Student: The target is the bacterial Doc toxin, or death on curing protein: MKLSYSREAISDLIRLREFIASKNPEAAQKIAKSIKKGIAQLKTFPYLGVEVELAPDPETIRDLIIGKYIARYLILKKYVYILRVWHHKEERL

The starting binder is this minibinder: SSERERREREMRAIMERLSKERGISEETMEGLFELFKRGNPEGEVVVEILEEASESDIRFVIRALQ

Predicted complex (target, then binder):
Amino acid sequence: MKLSYSREAISDLIRLREFIASKNPEAAQKIAKSIKKGIAQLKTFPYLGVEVELAPDPETIRDLIIGKYIARYLILKKYVYILRVWHHKEERL
Amino acid sequence: SSERERREREMRAIMERLSKERGISEETMEGLFELFKRGNPEGEVVVEILEEASESDIRFVIRALQ
Repeated sequence: MKLSYSREAISDLIRLREFIASKNPEAAQKIAKSIKKGIAQLKTFPYLGVEVELAPDPETIRDLIIGKYIARYLILKKYVYILRVWHHKEERL
Repeated sequence: SSERERREREMRAIMERLSKERGISEETMEGLFELFKRGNPEGEVVVEILEEASESDIRFVIRALQ
């Protein structure tokens, strides 16, 4: 399957990287690479994330847990569409 | 740009047809069109959302991206 990122998900990744980089630039790069590598698994294993109970269709809207980070995505026929990415302490819907 | 405006009109026409076929409300289609105009997702992804996702999933997506 193919990946597509929302504009908001790209902005989320930049925000997360910049926050970490203000404290430790090497950690920021390592964590950003780990998040992207984790998300890339969805191309082969789209159902890897956990179902989102508050979503209308929890089978197709899922959360991938990557260390302390969460990527929310929608499963389509040809695409996995990444909606948002956040740190687990930020509390997203 | 007239080219950008033409592409937007063409995509809107496609989205209106798909929404009618699947019973997706005009309000929901408009919300998804605003996301398309912002340039991400790609037009192929927008079409696939309208072809496959339930209207409630589409509304969830729009809300998540506000």

Tutor: Every structure and outcome here is a computer's prediction, with nothing measured at the bench.

Student: What happens with G39N and A64R in the binder?

Tutor: Predicted affinity is much lower. Loop residue Gly39 only grazes the target's Arg7, whereas Asn39 rests against it and hydrogen-bonds to its backbone. In helix 4, Arg64 keeps alanine's backbone hydrogen bond to target Arg84 but brings positive charge near target Arg72. Repulsion may contribute, though the mutations are not separated, and the binder's Asn40 and Pro41 also lose packing.

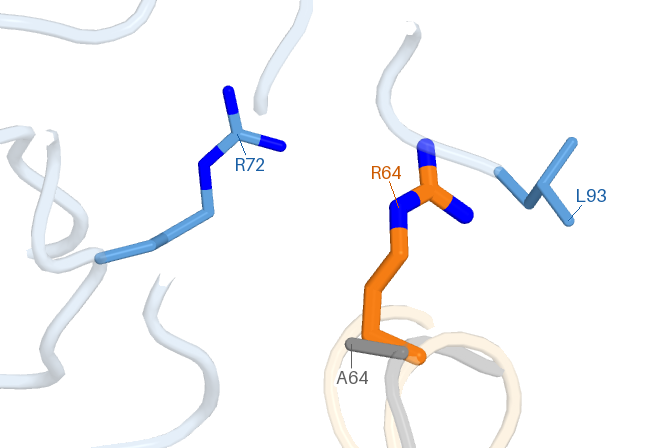
A64R is shown near target Arg72 and Leu93, with the old side chain gray, the new one orange and target residues blue. Each close-up shows one of several predicted models, with close polar atoms joined by dashes; the description keeps to bonds found in a majority of the models.

Student: How about E48K with E52Q, in helix 3?

Tutor: The calculation disfavors this mutant. Glu48 lies against the target's Leu76, Lys78 and Tyr79 and hydrogen-bonds to the backbone of Lys77 and Lys78; Lys48 retains only Tyr79. Gln52 preserves the contacts of Glu52. Removing two negative charges and adding a positive one beside these target lysines may be the cost.

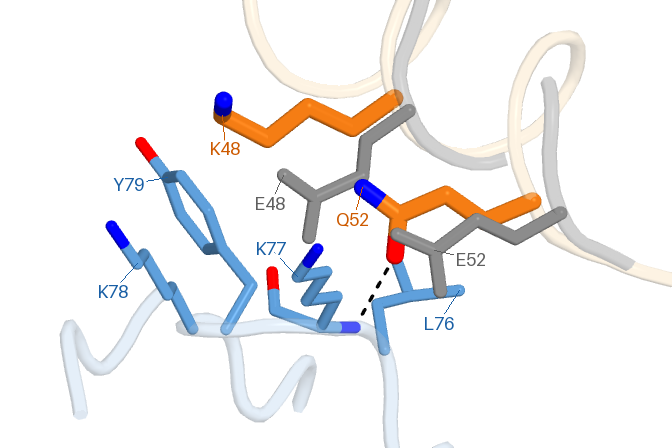
E48K and E52Q are shown with target Leu76, Lys77, Lys78 and Tyr79.

Student: And I49E, in the same helix?

Tutor: It is predicted to be strongly deleterious. Ile49 nestles against the target's Leu76 and Tyr81, while the mutant cannot be placed reliably on the target. A carboxylate probably pays heavily for giving up water in such a nonpolar spot.

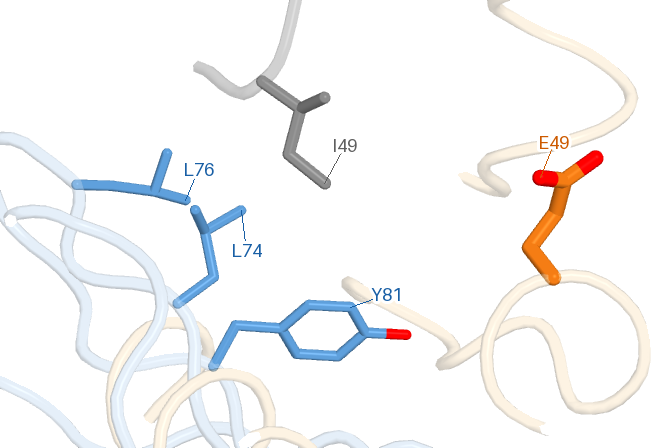
I49E is overlaid on the earlier design's pose, beside target Leu74, Leu76 and Tyr81.

Student: What about E48I with E52K?

Tutor: Predicted affinity is far lower. Ile48 touches the target's Leu76 and Tyr79 but cannot make glutamate's side-chain hydrogen bonds. Glu52 packs against target Leu76 and Lys77 and hydrogen-bonds to the latter's backbone, whereas Lys52 hardly reaches either. Added positive charge may again suit this lysine-bearing loop poorly, though either mutation could be responsible.

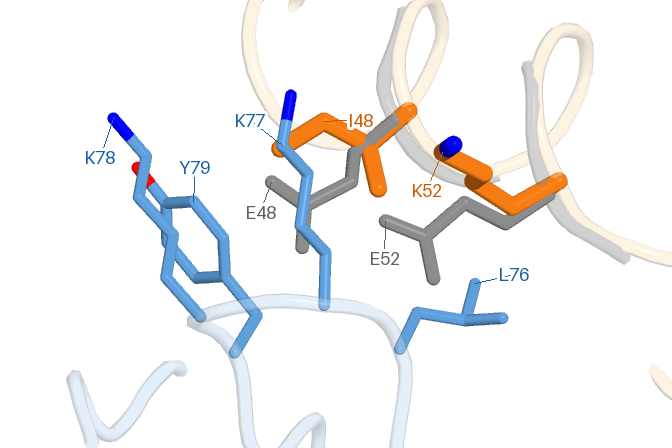
E48I and E52K are shown with target Leu76, Lys77, Lys78 and Tyr79.

Student: What do S56A and F60Y do in helix 4?

Tutor: The calculation favors them, and this mutant becomes the working design. Ala56 sits against the target's Pro56, as serine does. Tyr60 loses phenylalanine's contact with target Ala55, but keeps Pro56, Ile61 and Arg72 and adds a hydrogen bond to that arginine. Both the new hydroxyl and alanine's liking for helices could help, so neither mutation gets sole credit.

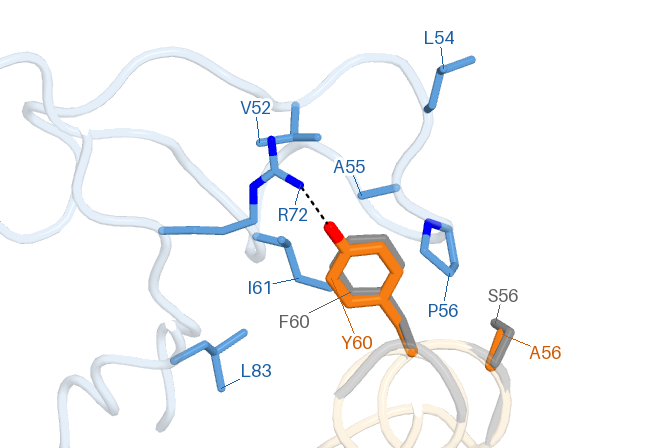
S56A and F60Y are shown among target residues including Ala55, Pro56, Ile61 and Arg72.

Student: Starting from that design, what does E44Y do?

Tutor: It is predicted to be harmful. Glu44, in helix 3, both touches and hydrogen-bonds to the target's Tyr79, while Tyr44 only touches it. The binder's Glu48 also loses its hydrogen bond to the backbone of target Lys77. Binder Asn40 gains hydrogen bonds to target Glu8 and Tyr81, but these apparently do not compensate.

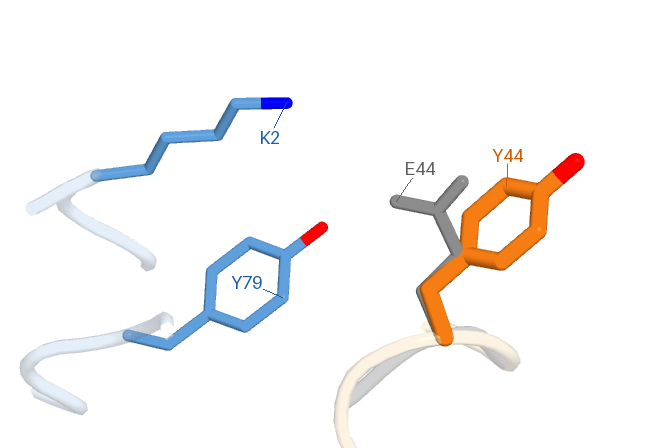
E44Y is shown beside target Lys2 and Tyr79.

Student: And P41I together with Y60M?

Tutor: This pair is strongly disfavored by the calculation. Ile41, in the loop, leans on the target's Tyr81 just as proline does. Met60 keeps only target Ile61, giving up Pro56 and Arg72, hydrogen bond included, which suggests that a flexible chain fills this site less well than a ring. The salt bridge from binder Arg38 to target Glu8 also disappears, so the cause may be shared.

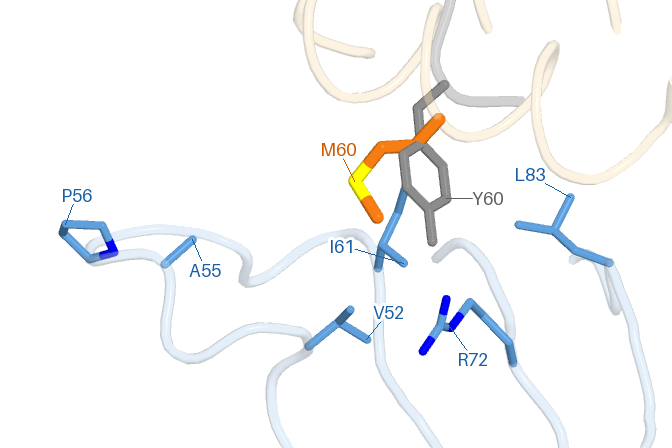
Y60M is shown among target residues including Pro56, Ile61, Arg72 and Leu83.

Student: What if the binder takes V45Y and L65Y?

Tutor: Predicted affinity is much lower. Val45, in helix 3, fits against the target's Tyr79 and Tyr81, and Leu65, in helix 4, against target Ser6, Glu8, Tyr81 and Leu83. The larger rings may crowd this surface, but the mutant has no trustworthy pose from which to judge.

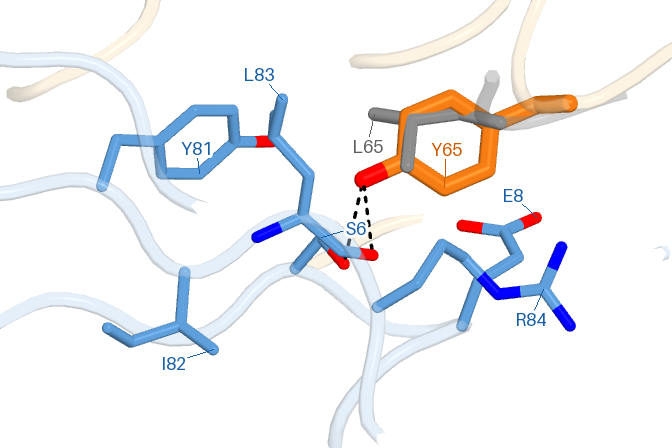
L65Y is shown with target Ser6, Glu8, Tyr81, Ile82, Leu83 and Arg84.

Student: How does E48A fare?

Tutor: It is predicted to be beneficial, and joins S56A and F60Y in the working design. Ala48 touches only the target's Tyr79, giving up glutamate's other packing and its hydrogen bonds to the target backbone, so the contacts do not explain the gain. Alanine may steady helix 3. Those hydrogen bonds appear dispensable, so their loss is a doubtful explanation for the earlier Lys48 and Ile48 mutants.

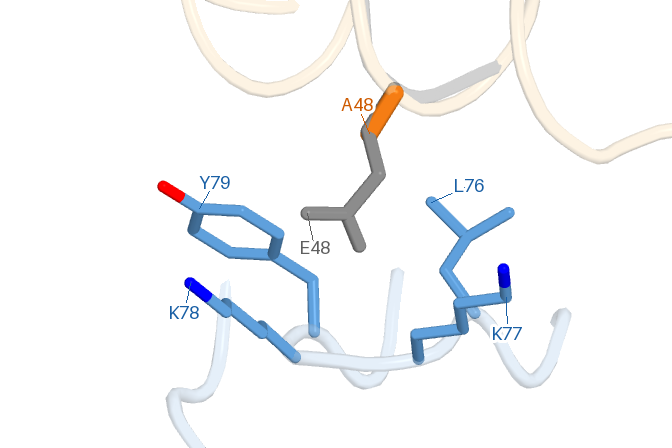
E48A is shown with target Leu76, Lys77, Lys78 and Tyr79.

Student: What about I49Y next door?

Tutor: The calculation strongly disfavors it. Tyr49 keeps isoleucine's contacts with the target's Leu76 and Tyr81 and even reaches Leu74, so the contacts alone do not account for this. Taken with I49E, it suggests a site suited to a compact, wholly nonpolar side chain.

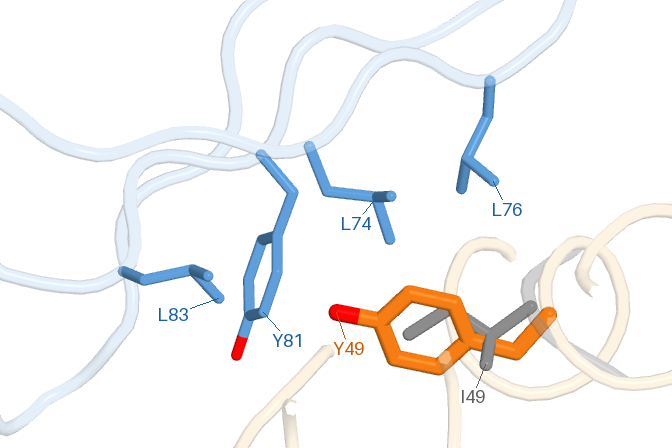
I49Y is shown with target Leu74, Leu76, Tyr81 and Leu83.

Student: And E52D with D57E, which keep both charges?

Tutor: Predicted affinity is lower. Asp52 makes the same contacts as Glu52. In helix 4, the binder's Asp57 packs on target Ile61 and hydrogen-bonds to target Thr60 and the backbone of the target's own Asp57, despite their like charges. The longer Glu57 keeps the Thr60 bond but loses Ile61 and the backbone bond. Binder Ser54 and Arg38 lose polar contacts too. Length may matter here, though neither mutation is isolated.

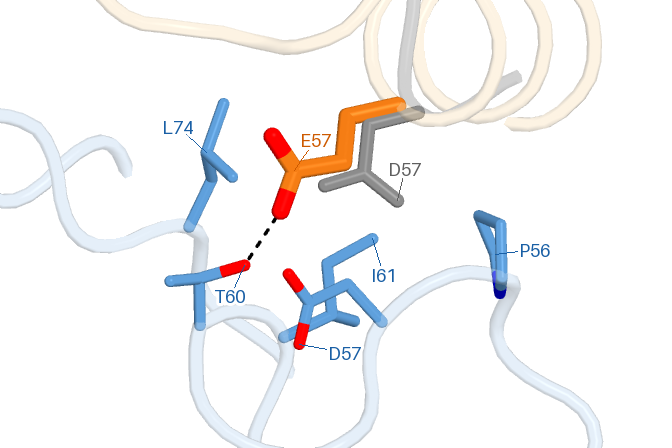
D57E is shown with target Pro56, Asp57, Thr60, Ile61 and Leu74.

Student: What comes of A64M with L65A?

Tutor: The pair is predicted to be neutral, and the working design stays as it is. Met64 keeps the backbone hydrogen bond to the target's Arg84 and adds packing against Leu83, Arg84 and Leu93. Ala65 retains only target Glu8 among leucine's partners. Packing gained at one position may offset that lost at the other.

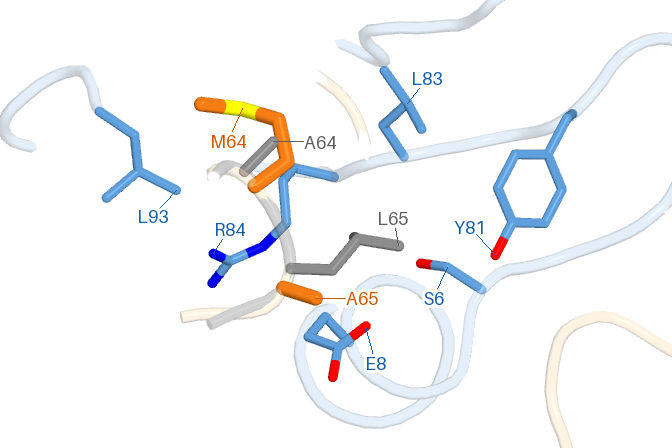
A64M and L65A are shown with target Ser6, Glu8, Tyr81, Leu83, Arg84 and Leu93.

Student: How about E44R and E52H?

Tutor: Together they are predicted to be deleterious. Arg44 loses glutamate's hydrogen bond to the target's Tyr79 and places positive charge near target Lys2. His52 still touches target Lys77, but loses the bond to its backbone and the contact with Leu76. Both mutations remove an acid near a target lysine, and either could matter.

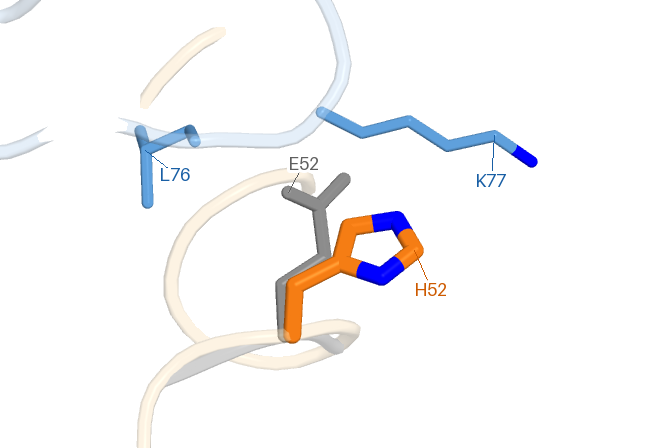
E52H is shown beside target Leu76 and Lys77.

Student: And D57R with L65Y?

Tutor: Predicted affinity is far lower. No dependable pose emerges, so the new contacts are unknown. Arginine might seem a natural partner for the target's Asp57, but it is much longer than the aspartate it replaces. Tyr65 appears in both this mutant and an earlier unplaced one, making it a suspect without clearing Arg57.

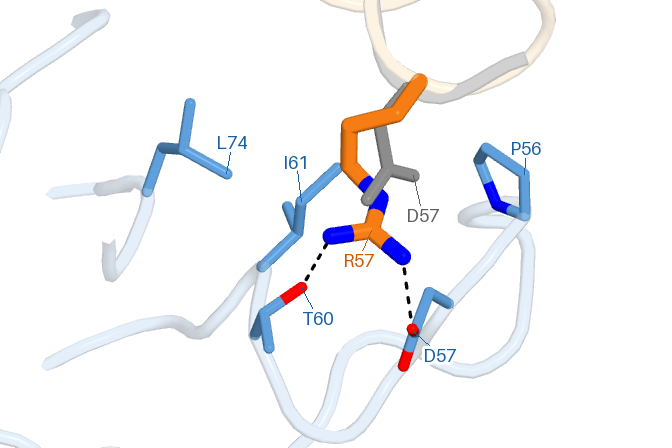
D57R is shown with target Pro56, Asp57, Thr60, Ile61 and Leu74.

Student: What about D57L with L65K?

Tutor: They are predicted to be very harmful. Leu57 packs against the target's Asp57, Ile61 and Leu74 but forfeits aspartate's hydrogen bonds, and binder Ser54 loses its bond to target Asp57. Lys65 makes a backbone hydrogen bond to target Arg84 while abandoning all of leucine's packing. Each mutation plausibly mismatches its site, one removing polar contacts and the other bringing charge to a largely nonpolar patch.

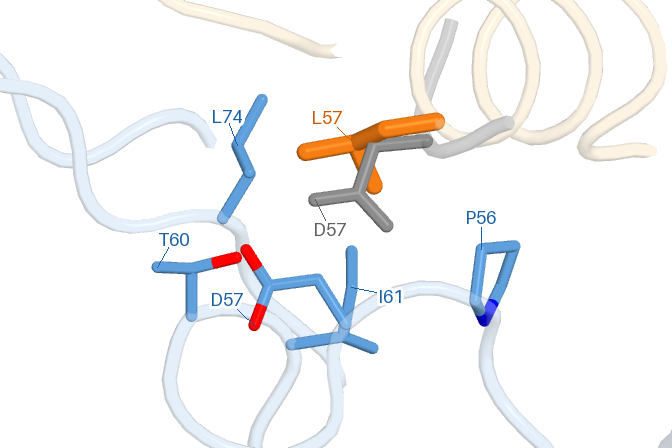
D57L is shown with target Pro56, Asp57, Thr60, Ile61 and Leu74.

Student: And P41I with D57T?

Tutor: Predicted affinity is about the same, so neither is carried forward. Ile41 again takes over proline's contact with the target's Tyr81. Thr57 loses the bond to target Thr60, but hydrogen-bonds to target Asp57 and touches Ile61 without the like-charge clash, so a short polar residue seems adequate. Ile41 and the loss of binder Arg38's salt bridge both recur here without a net penalty, which points toward Met60 in the earlier pairing.

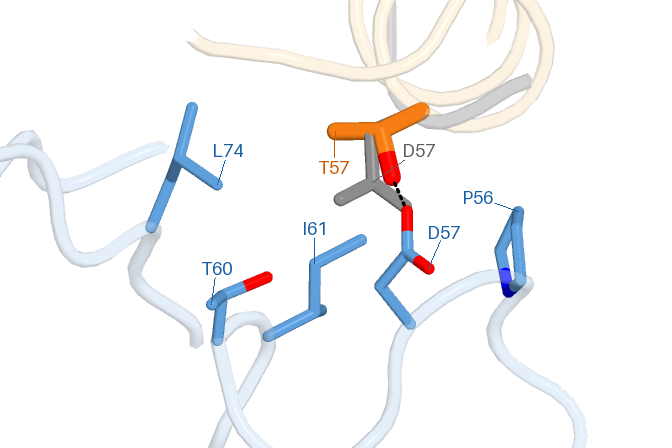
D57T is shown with target Pro56, Asp57, Thr60, Ile61 and Leu74.

Student: Which design is best overall?

Tutor: The one carrying E48A, S56A and F60Y, with much higher predicted affinity than the start and a confidently modelled interface: SSERERREREMRAIMERLSKERGISEETMEGLFELFKRGNPEGEVVVAILEEASEADIRYVIRALQ

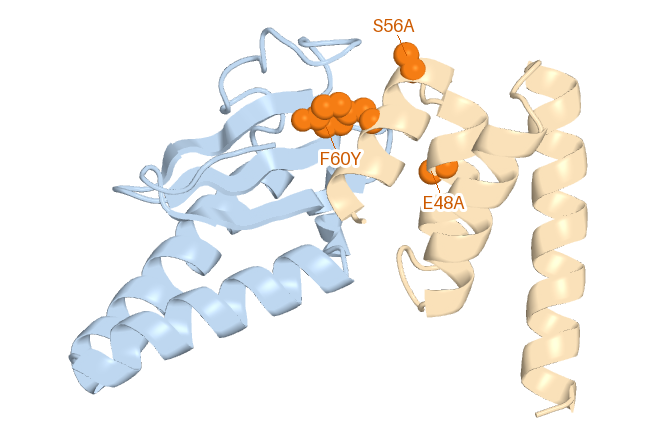
The final complex has the target in pale blue, the binder in pale orange and the side chains that differ from the start as orange spheres.

Student: So what does this target want from a binder?

Tutor: The predictions favor compact nonpolar side chains against the target's Leu76, Tyr79, Tyr81 and Leu83, supplied by binder Val45, Ile49, Val61 and Leu65. The case is clearest for Ile49, while Leu65 can shrink when Met64 accompanies it. They also favor alanine at binder position 48, and Tyr60, introduced with Ala56, against target Pro56, Ile61 and Arg72.

Among the binder's polar residues, they favor Glu44 beside target Tyr79, Glu52 beside target Lys77, and a short hydrogen-bonding side chain at 57. They disfavor charge or a large ring at 49 and tyrosine at 44. From paired mutations only, they also argue against methionine at 60, tyrosine or lysine at 65, and positive charge facing the target's Lys2, Arg72, Lys77 or Lys78.